Side-chain requirements of a nanobody against an archaeal SRP19

A binder at this site must cover aromatic and aliphatic side chains, satisfy exposed backbone groups and accommodate a border rich in arginine and lysine. The site belongs to the signal recognition particle 19 kDa protein (SRP19) of Caldiarchaeum subterraneum, and the binder is a nanobody (VHH). All structures and binding outcomes here are computed, not measured.

Target sequence: MIRREGLILWPVYFDSKSSRKQGRRVSRGLAVQRPSADDLAAACRRLGYEVEKNDAAYPRRWSRRTGYVVVKPRPKISKNMFLKMVAEELRKHGK

Starting nanobody: QWQLVESGGGLVQAGGSLRLSCTASGFSSPIDMMGWYRQTAGNEREWVALIASDGGATYADSVKGRFTISRDNAKNTVYLQMNSLKPEDTAVYYCTAFYRLPDGLTYQYWGQGTPVTVSS

Here is the predicted structure of the unmutated complex.
Amino acid sequence: MIRREGLILWPVYFDSKSSRKQGRRVSRGLAVQRPSADDLAAACRRLGYEVEKNDAAYPRRWSRRTGYVVVKPRPKISKNMFLKMVAEELRKHGK
Amino acid sequence: QWQLVESGGGLVQAGGSLRLSCTASGFSSPIDMMGWYRQTAGNEREWVALIASDGGATYADSVKGRFTISRDNAKNTVYLQMNSLKPEDTAVYYCTAFYRLPDGLTYQYWGQGTPVTVSS
Repeated sequence: MIRREGLILWPVYFDSKSSRKQGRRVSRGLAVQRPSADDLAAACRRLGYEVEKNDAAYPRRWSRRTGYVVVKPRPKISKNMFLKMVAEELRKHGK
Repeated sequence: QWQLVESGGGLVQAGGSLRLSCTASGFSSPIDMMGWYRQTAGNEREWVALIASDGGATYADSVKGRFTISRDNAKNTVYLQMNSLKPEDTAVYYCTAFYRLPDGLTYQYWGQGTPVTVSS
């Protein structure tokens, strides 16, 4: 049986135009406007992670088919620190 | 450890129906999202549907109106009701789960797949 796992990041986690209920996972001050899965993949790659992009719409907002990224290996740091690091990288290379 | 076991695949004539199910075991906390992807030979895995624990669901355009995803949270089981099947729906269907580990981050897990063949 082959089981694969990878860390999942959705663009909505970092989207300043989305509420927490809609999926935002970082403070609005750290977020960026309408990040794409491509933006997120590039940011994670610059941070040294292997990244795969996948197609899907986030279930609570079906009209936004942004996709998501799978990141490897699993970060060794806290959730808050990792998400902040990704958000800062996104802002650094904006749209 | 963690397992996702698909069932319900098989051979069906075009226009027919199948119901896939996938049961998750070894997960000690509620699973955030579950869903289905499919893969044909020589192609990348294609998204079909996702469903959140609150029942919110999204579908790929190619299956909207024909496929319905549902879940039973008490049994950690997700279902895919596939109606009006077409030969283009022929694929191996993979169950997936998005599960939050104690580090607070969400990870994706996959089943081993169940083949579906739709004959014309």

Residues are numbered sequentially along each chain, not by an antibody scheme. In the starting model, binder Met33, Leu50 and Phe98 gather around target Trp10, while framework Tyr37 and Trp47 meet the target loop around Asp55. The third complementarity-determining region (CDR3) runs alongside target Gly6 to Ile8, held by backbone hydrogen bonds. Each variant is made from, and compared with, the best design so far.

(1) T58S removes a methyl group from binder Thr58, a CDR2 residue that hydrogen-bonds to the backbone of target Ala57 and rests against Ala57 and Pro59. Predicted binding is essentially unchanged, and the starting design is retained. Serine keeps the hydrogen bond and the Ala57 contact but loses Pro59, which suggests that the methyl group contributes little.

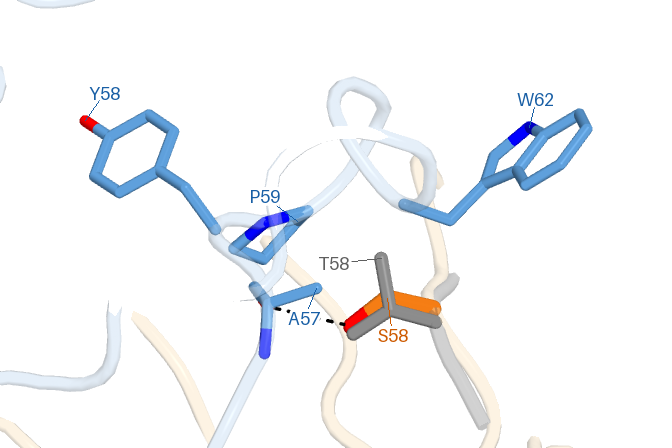
T58S near target Ala57, Tyr58 and Pro59, with the old side chain gray, the new one orange and target residues blue. These views use one predicted model apiece and draw its polar contacts as dashes; the description keeps to bonds found in a majority of the models.

(2) Q108E places an acid in CDR3, where Gln108 lies against target Ile8 and Tyr68, hydrogen-bonds to Tyr68 and pairs its backbone with Gly6. The variant is predicted to bind about as tightly as the starting design and is not carried forward. Glutamate preserves the hydrogen bonds and gains a salt bridge with target Arg4, but no longer packs against Tyr68. The cost of desolvating a carboxylate may cancel the benefit of the ion pair.

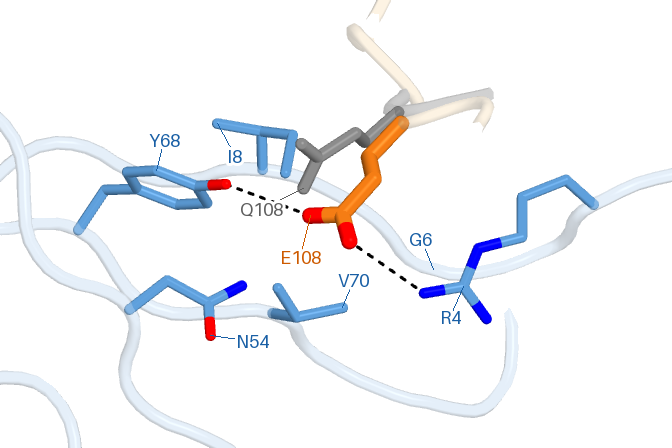
Q108E beside target Arg4, Gly6, Ile8 and Tyr68.

(3) A52E lengthens and charges the small CDR2 residue Ala52, which touches target Pro59. The result is a far poorer predicted binder, so alanine stays. The complex cannot be modelled with confidence, leaving the new contacts unknown. Glutamate may crowd the proline, or sit unfavorably close to the binder's own Asp54.

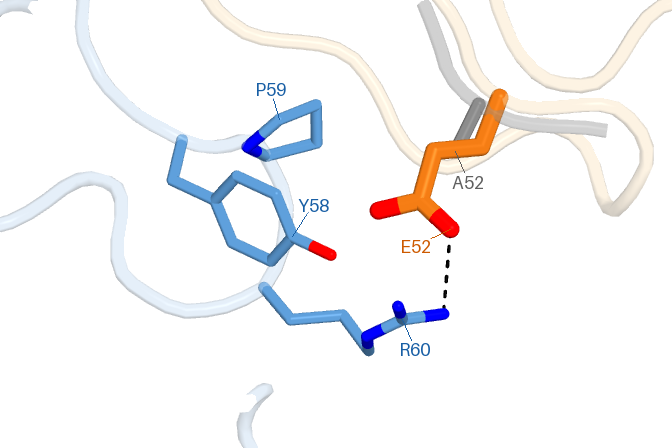
A52E with target Tyr58, Pro59 and Arg60.

(4) T58L puts a purely hydrocarbon side chain in place of binder Thr58, which bonds to the backbone of target Ala57 and contacts Pro59. This variant is predicted to bind far more weakly and is set aside. No reliable binding geometry emerges. Since serine is tolerated, the likely causes are the missing hydroxyl, the added bulk or both.

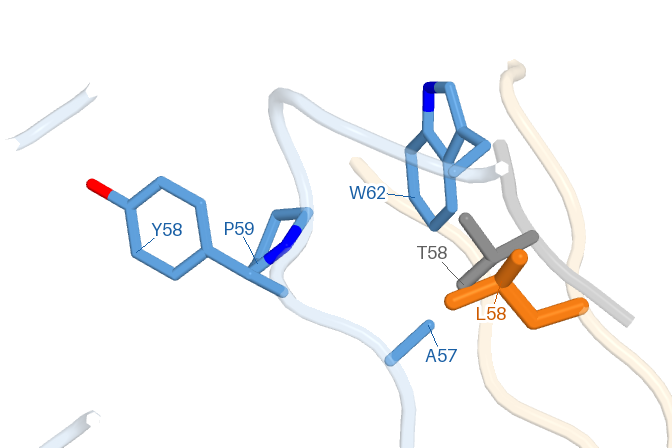
T58L next to target Ala57, Tyr58, Pro59 and Trp62.

(5) L105F introduces an aromatic ring at CDR3 Leu105, which sits among target Leu7, Pro75, Lys79 and Phe82. The variant is a better predicted binder and becomes the best design so far. Phenylalanine keeps these neighbors and also reaches target Arg74, while binder Tyr107 loses its contact with that arginine. The larger ring probably fills this mostly nonpolar patch more completely, with the methylene groups of lysine and arginine supplying part of the surface.

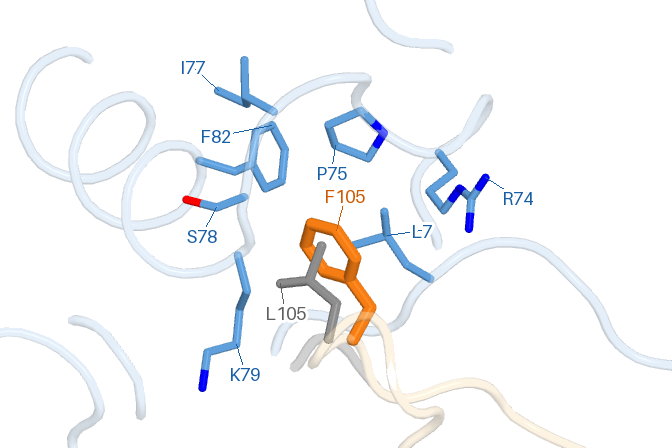
L105F among target Leu7, Arg74, Pro75, Lys79 and Phe82.

(6) L50Q substitutes a polar amide for CDR2 Leu50, which leans on target Trp10 and Pro59. Binding is predicted to be much weaker, and leucine is kept. The nanobody has no dependable placement in this model. A plausible explanation is that glutamine sheds water to lie against the two rings and finds few hydrogen-bond partners in return.

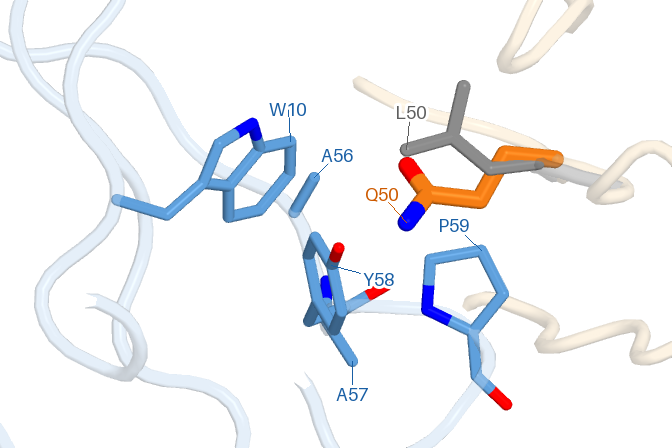
L50Q, laid onto the earlier design's pose, with target Trp10, Ala56 and Pro59.

(7) Q108W installs a bulky indole where binder Gln108 touches target Ile8 and Tyr68 and hydrogen-bonds to the latter. It yields a poorer predicted binder and is not retained. Tryptophan contacts target Ile8, Glu52, Asn54 and Val70 and makes a backbone hydrogen bond with Gly6, but gives up Tyr68. Elsewhere, binder Leu50 gains contact with target Ala56, and binder Phe105 with target Ser78. The added surface apparently does not repay the loss of the Tyr68 hydrogen bond, which glutamine and glutamate both provide.

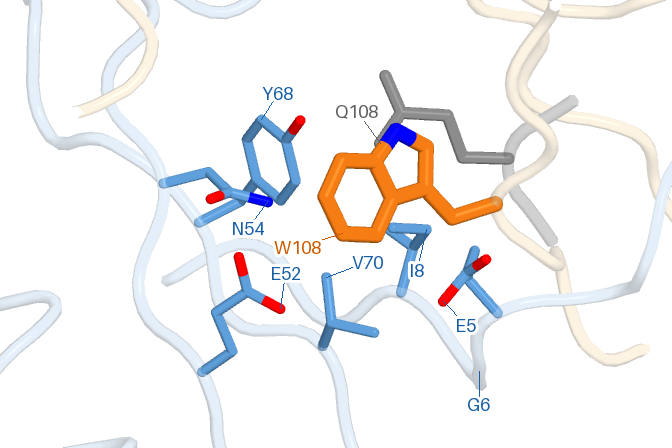
Q108W with target Ile8, Glu52, Asn54, Tyr68 and Val70.

(8) Y107F removes the hydroxyl from CDR3 Tyr107, which now lies along target Gly6 and Leu7. The variant is predicted to bind more tightly, so Y107F joins L105F in the best design so far. Phenylalanine holds the same contacts, adds target Arg4 and recovers Arg74. Without a hydroxyl to solvate, the ring may settle more easily against the aliphatic parts of these arginines.

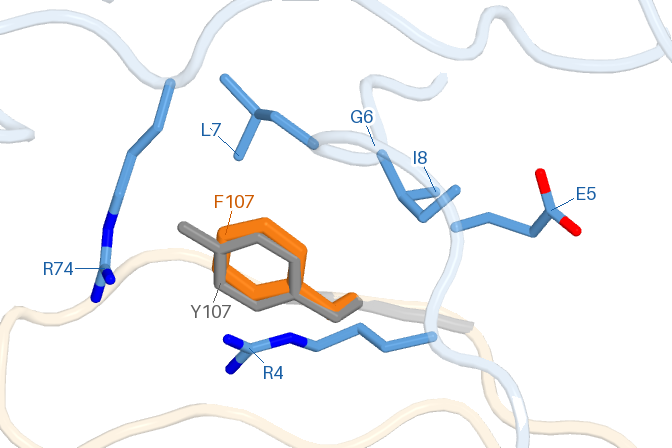
Y107F alongside target Arg4, Gly6, Leu7 and Arg74.

(9) A52K replaces binder Ala52, in contact with target Pro59, with a long cationic side chain. The variant is predicted to bind more weakly, and the best design so far is unchanged. Lysine still meets Pro59 and adds a hydrogen bond to target Tyr58, so the contacts do not explain the decline. Extra positive charge near a basic target, or the ordering of a flexible chain, could be responsible.

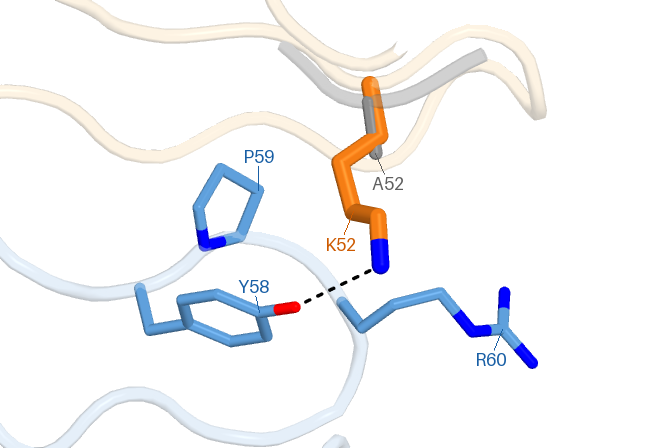
A52K near target Tyr58, Pro59 and Arg60.

(10) A52K+R100E combines the same replacement beside target Pro59 with a charge reversal in CDR3, where binder Arg100 lies near the like-charged target Arg25. The pair makes a better predicted binder, and both mutations are carried forward. Lys52 hydrogen-bonds to target Tyr58 and lies against Tyr58 and Pro59, whereas Glu100 only grazes Arg25. Because this variant differs from the preceding one only by R100E, the reversal is beneficial when Lys52 is present, probably through relief of charge repulsion. R100E is not examined alone, so whether the lysine helps in this pair remains open.

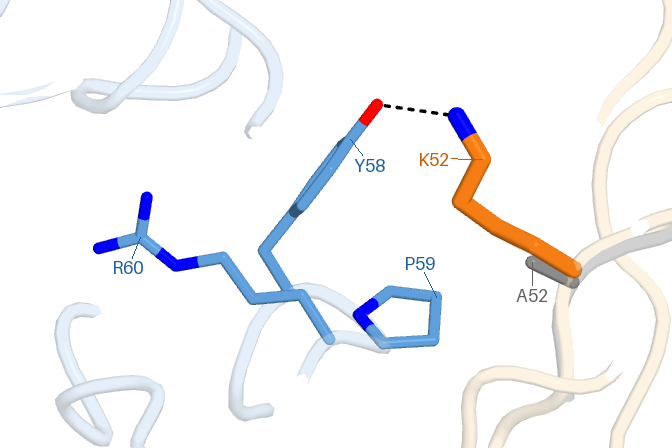
The A52K mutation of A52K+R100E, with target Tyr58, Pro59 and Arg60.

(11) G104H adds a side chain at CDR3 Gly104, which makes only glancing contact with target Lys79. This is a much poorer predicted binder, and glycine remains. Histidine does lie against Lys79, a contact that hardly accounts for so large a loss. The loop may need backbone angles or flexibility that glycine supplies most readily.

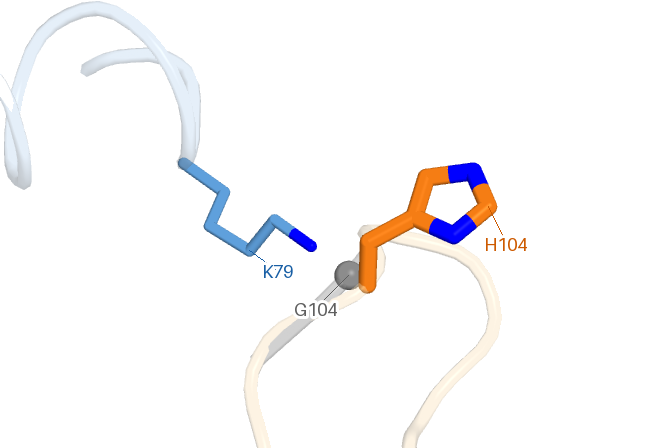
G104H beside target Lys79.

(12) L50K brings a positive charge to the spot where binder Leu50 covers target Trp10 and Pro59. The variant is predicted to bind far more weakly and is dropped. Its docking is too uncertain for contacts to be assigned. As with glutamine, the likely penalty is burial of a polar group, here a charged amine, against nonpolar surface.

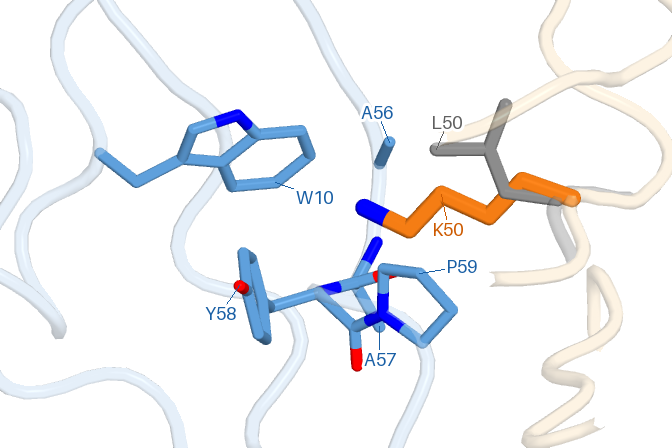
L50K, superimposed on the earlier design's pose, with target Trp10, Tyr58 and Pro59.

(13) F105A cuts binder Phe105 back to a methyl group amid target Leu7, Pro75, Lys79 and Phe82. Weaker binding is predicted, so phenylalanine is retained. Alanine merely brushes target Leu7, Arg74 and Lys79. Meanwhile, target Arg25 gains a salt bridge with binder Glu100 and a hydrogen bond to the backbone of binder Gly104. These polar gains seem unable to replace the lost packing, in keeping with the advantage of phenylalanine over leucine.

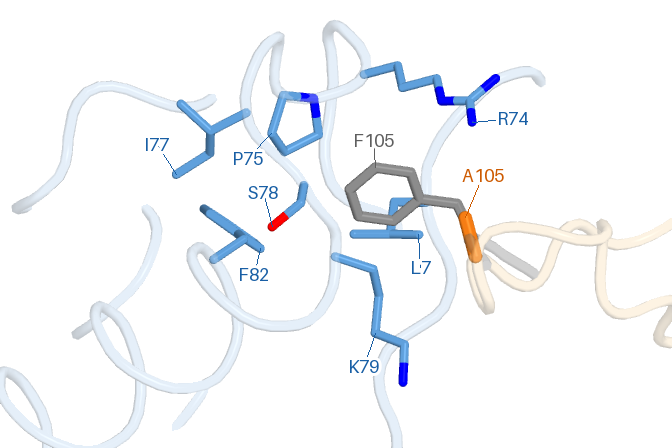
F105A among target Leu7, Arg74, Pro75, Lys79 and Phe82.

(14) L50N+F107Y puts a short amide at binder Leu50, which contacts target Trp10 and Pro59, and restores the hydroxyl at binder Phe107, which contacts target Gly6, Leu7 and Arg74. Together they give a far poorer predicted binder, and neither is kept. Asn50 retains Pro59 but loses Trp10, and Tyr107 trades Arg74 for Arg4. Elsewhere, binder Lys52 stops packing against target Tyr58, binder Trp2 and Asp103 meet target Ile2 and Arg74 respectively, and binder Gln108 pairs its backbone with target Glu5. Earlier variants suggest that both mutations are unfavorable, but their shares cannot be separated.

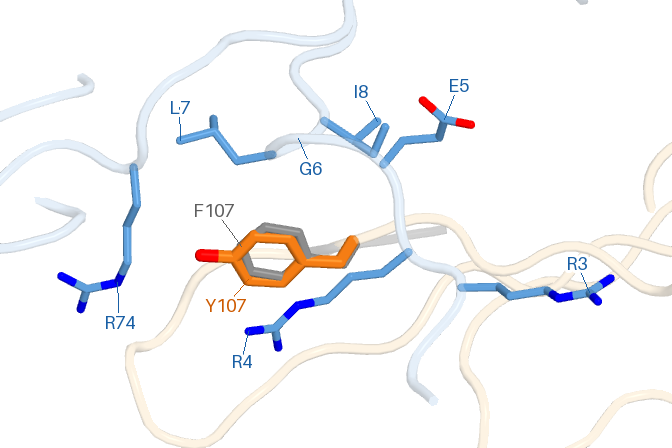
The F107Y mutation of L50N+F107Y, with target Arg4, Gly6, Leu7 and Arg74.

(15) L50Q again replaces the binder leucine that touches target Trp10 and Pro59, now in a design that also carries Lys52, Glu100 and Phe107. The variant is predicted to bind much more weakly and is discarded. Once more, the model gives no trustworthy arrangement of the two chains. The apparent need for a nonpolar residue here persists despite the intervening mutations.

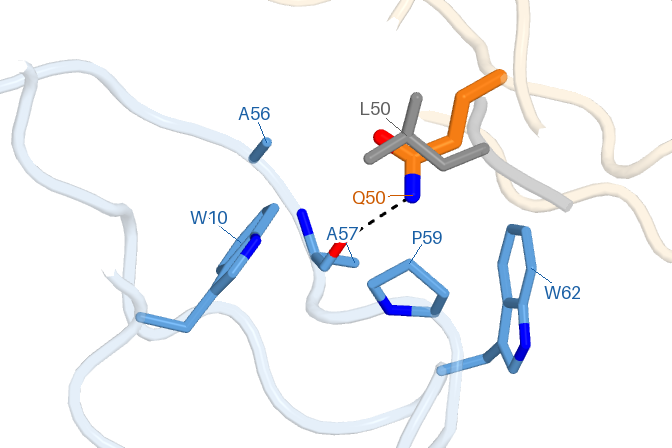
L50Q with target Trp10, Ala56, Ala57, Pro59 and Trp62.

(16) M33W+T58D enlarges CDR1 Met33, which nestles against target Trp10, Tyr58 and Pro59, and places an acid at binder Thr58, which bonds to the backbone of target Ala57 and touches Pro59. The combination is a far poorer predicted binder and is not adopted. Its interface cannot be reliably modelled. Tryptophan may be too large for the space, and aspartate cannot donate a hydrogen bond as threonine can, but neither mutation is tested alone.

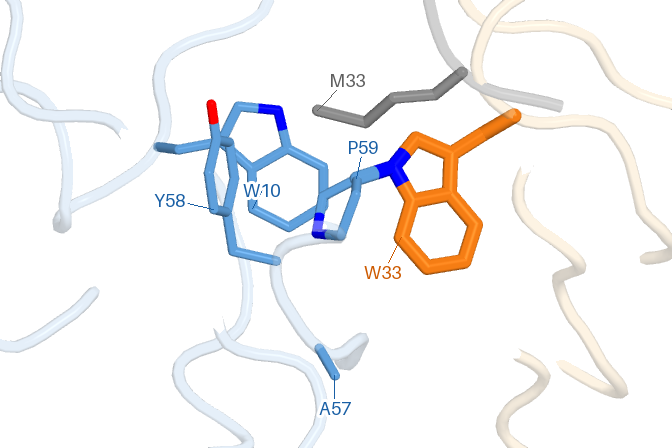
The M33W mutation of M33W+T58D, with target Trp10, Ala57, Tyr58 and Pro59.

The best design overall is variant 10, which carries A52K+R100E+L105F+Y107F. It is predicted to bind far more tightly than the starting nanobody, and its interface is modelled with confidence.

Final sequence: QWQLVESGGGLVQAGGSLRLSCTASGFSSPIDMMGWYRQTAGNEREWVALIKSDGGATYADSVKGRFTISRDNAKNTVYLQMNSLKPEDTAVYYCTAFYELPDGFTFQYWGQGTPVTVSS

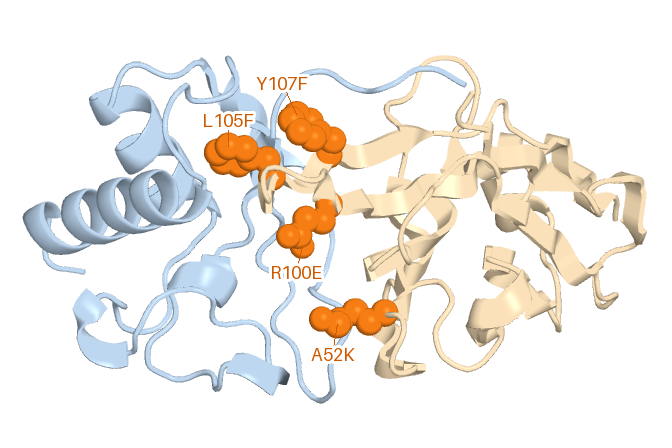
The final complex, with the target pale blue, the binder pale orange and the side chains that differ from the start as orange spheres.

The predictions favor a binder that covers target Trp10 and its surroundings with nonpolar side chains, here Met33, Leu50 and Phe98, supported by framework Tyr37 and Trp47. The evidence is strongest for Leu50, since every variant with a polar or charged residue there is a far poorer predicted binder. Nearby, binder position 58 suits a small hydroxyl-bearing residue, either threonine or serine.

In CDR3, the models favor phenylalanine at 105 and 107, both against target Leu7, and glutamine or glutamate at 108 to hydrogen-bond with target Tyr68. The final model also pairs the backbone of binder Thr106 with target Ile8 and has a salt bridge between binder Asp103 and target Arg74. Glutamate is preferred to arginine at binder position 100, at least alongside Lys52.

The changes to avoid in the binder are polar residues at 50, glutamate at 52, lysine at 52 without Glu100, leucine at 58, histidine at 104, alanine at 105, tryptophan at 108 and the M33W+T58D pair. On this target, well-fitted nonpolar packing and relief of like-charge repulsion appear to do more for predicted binding than simply adding salt bridges or hydrogen bonds.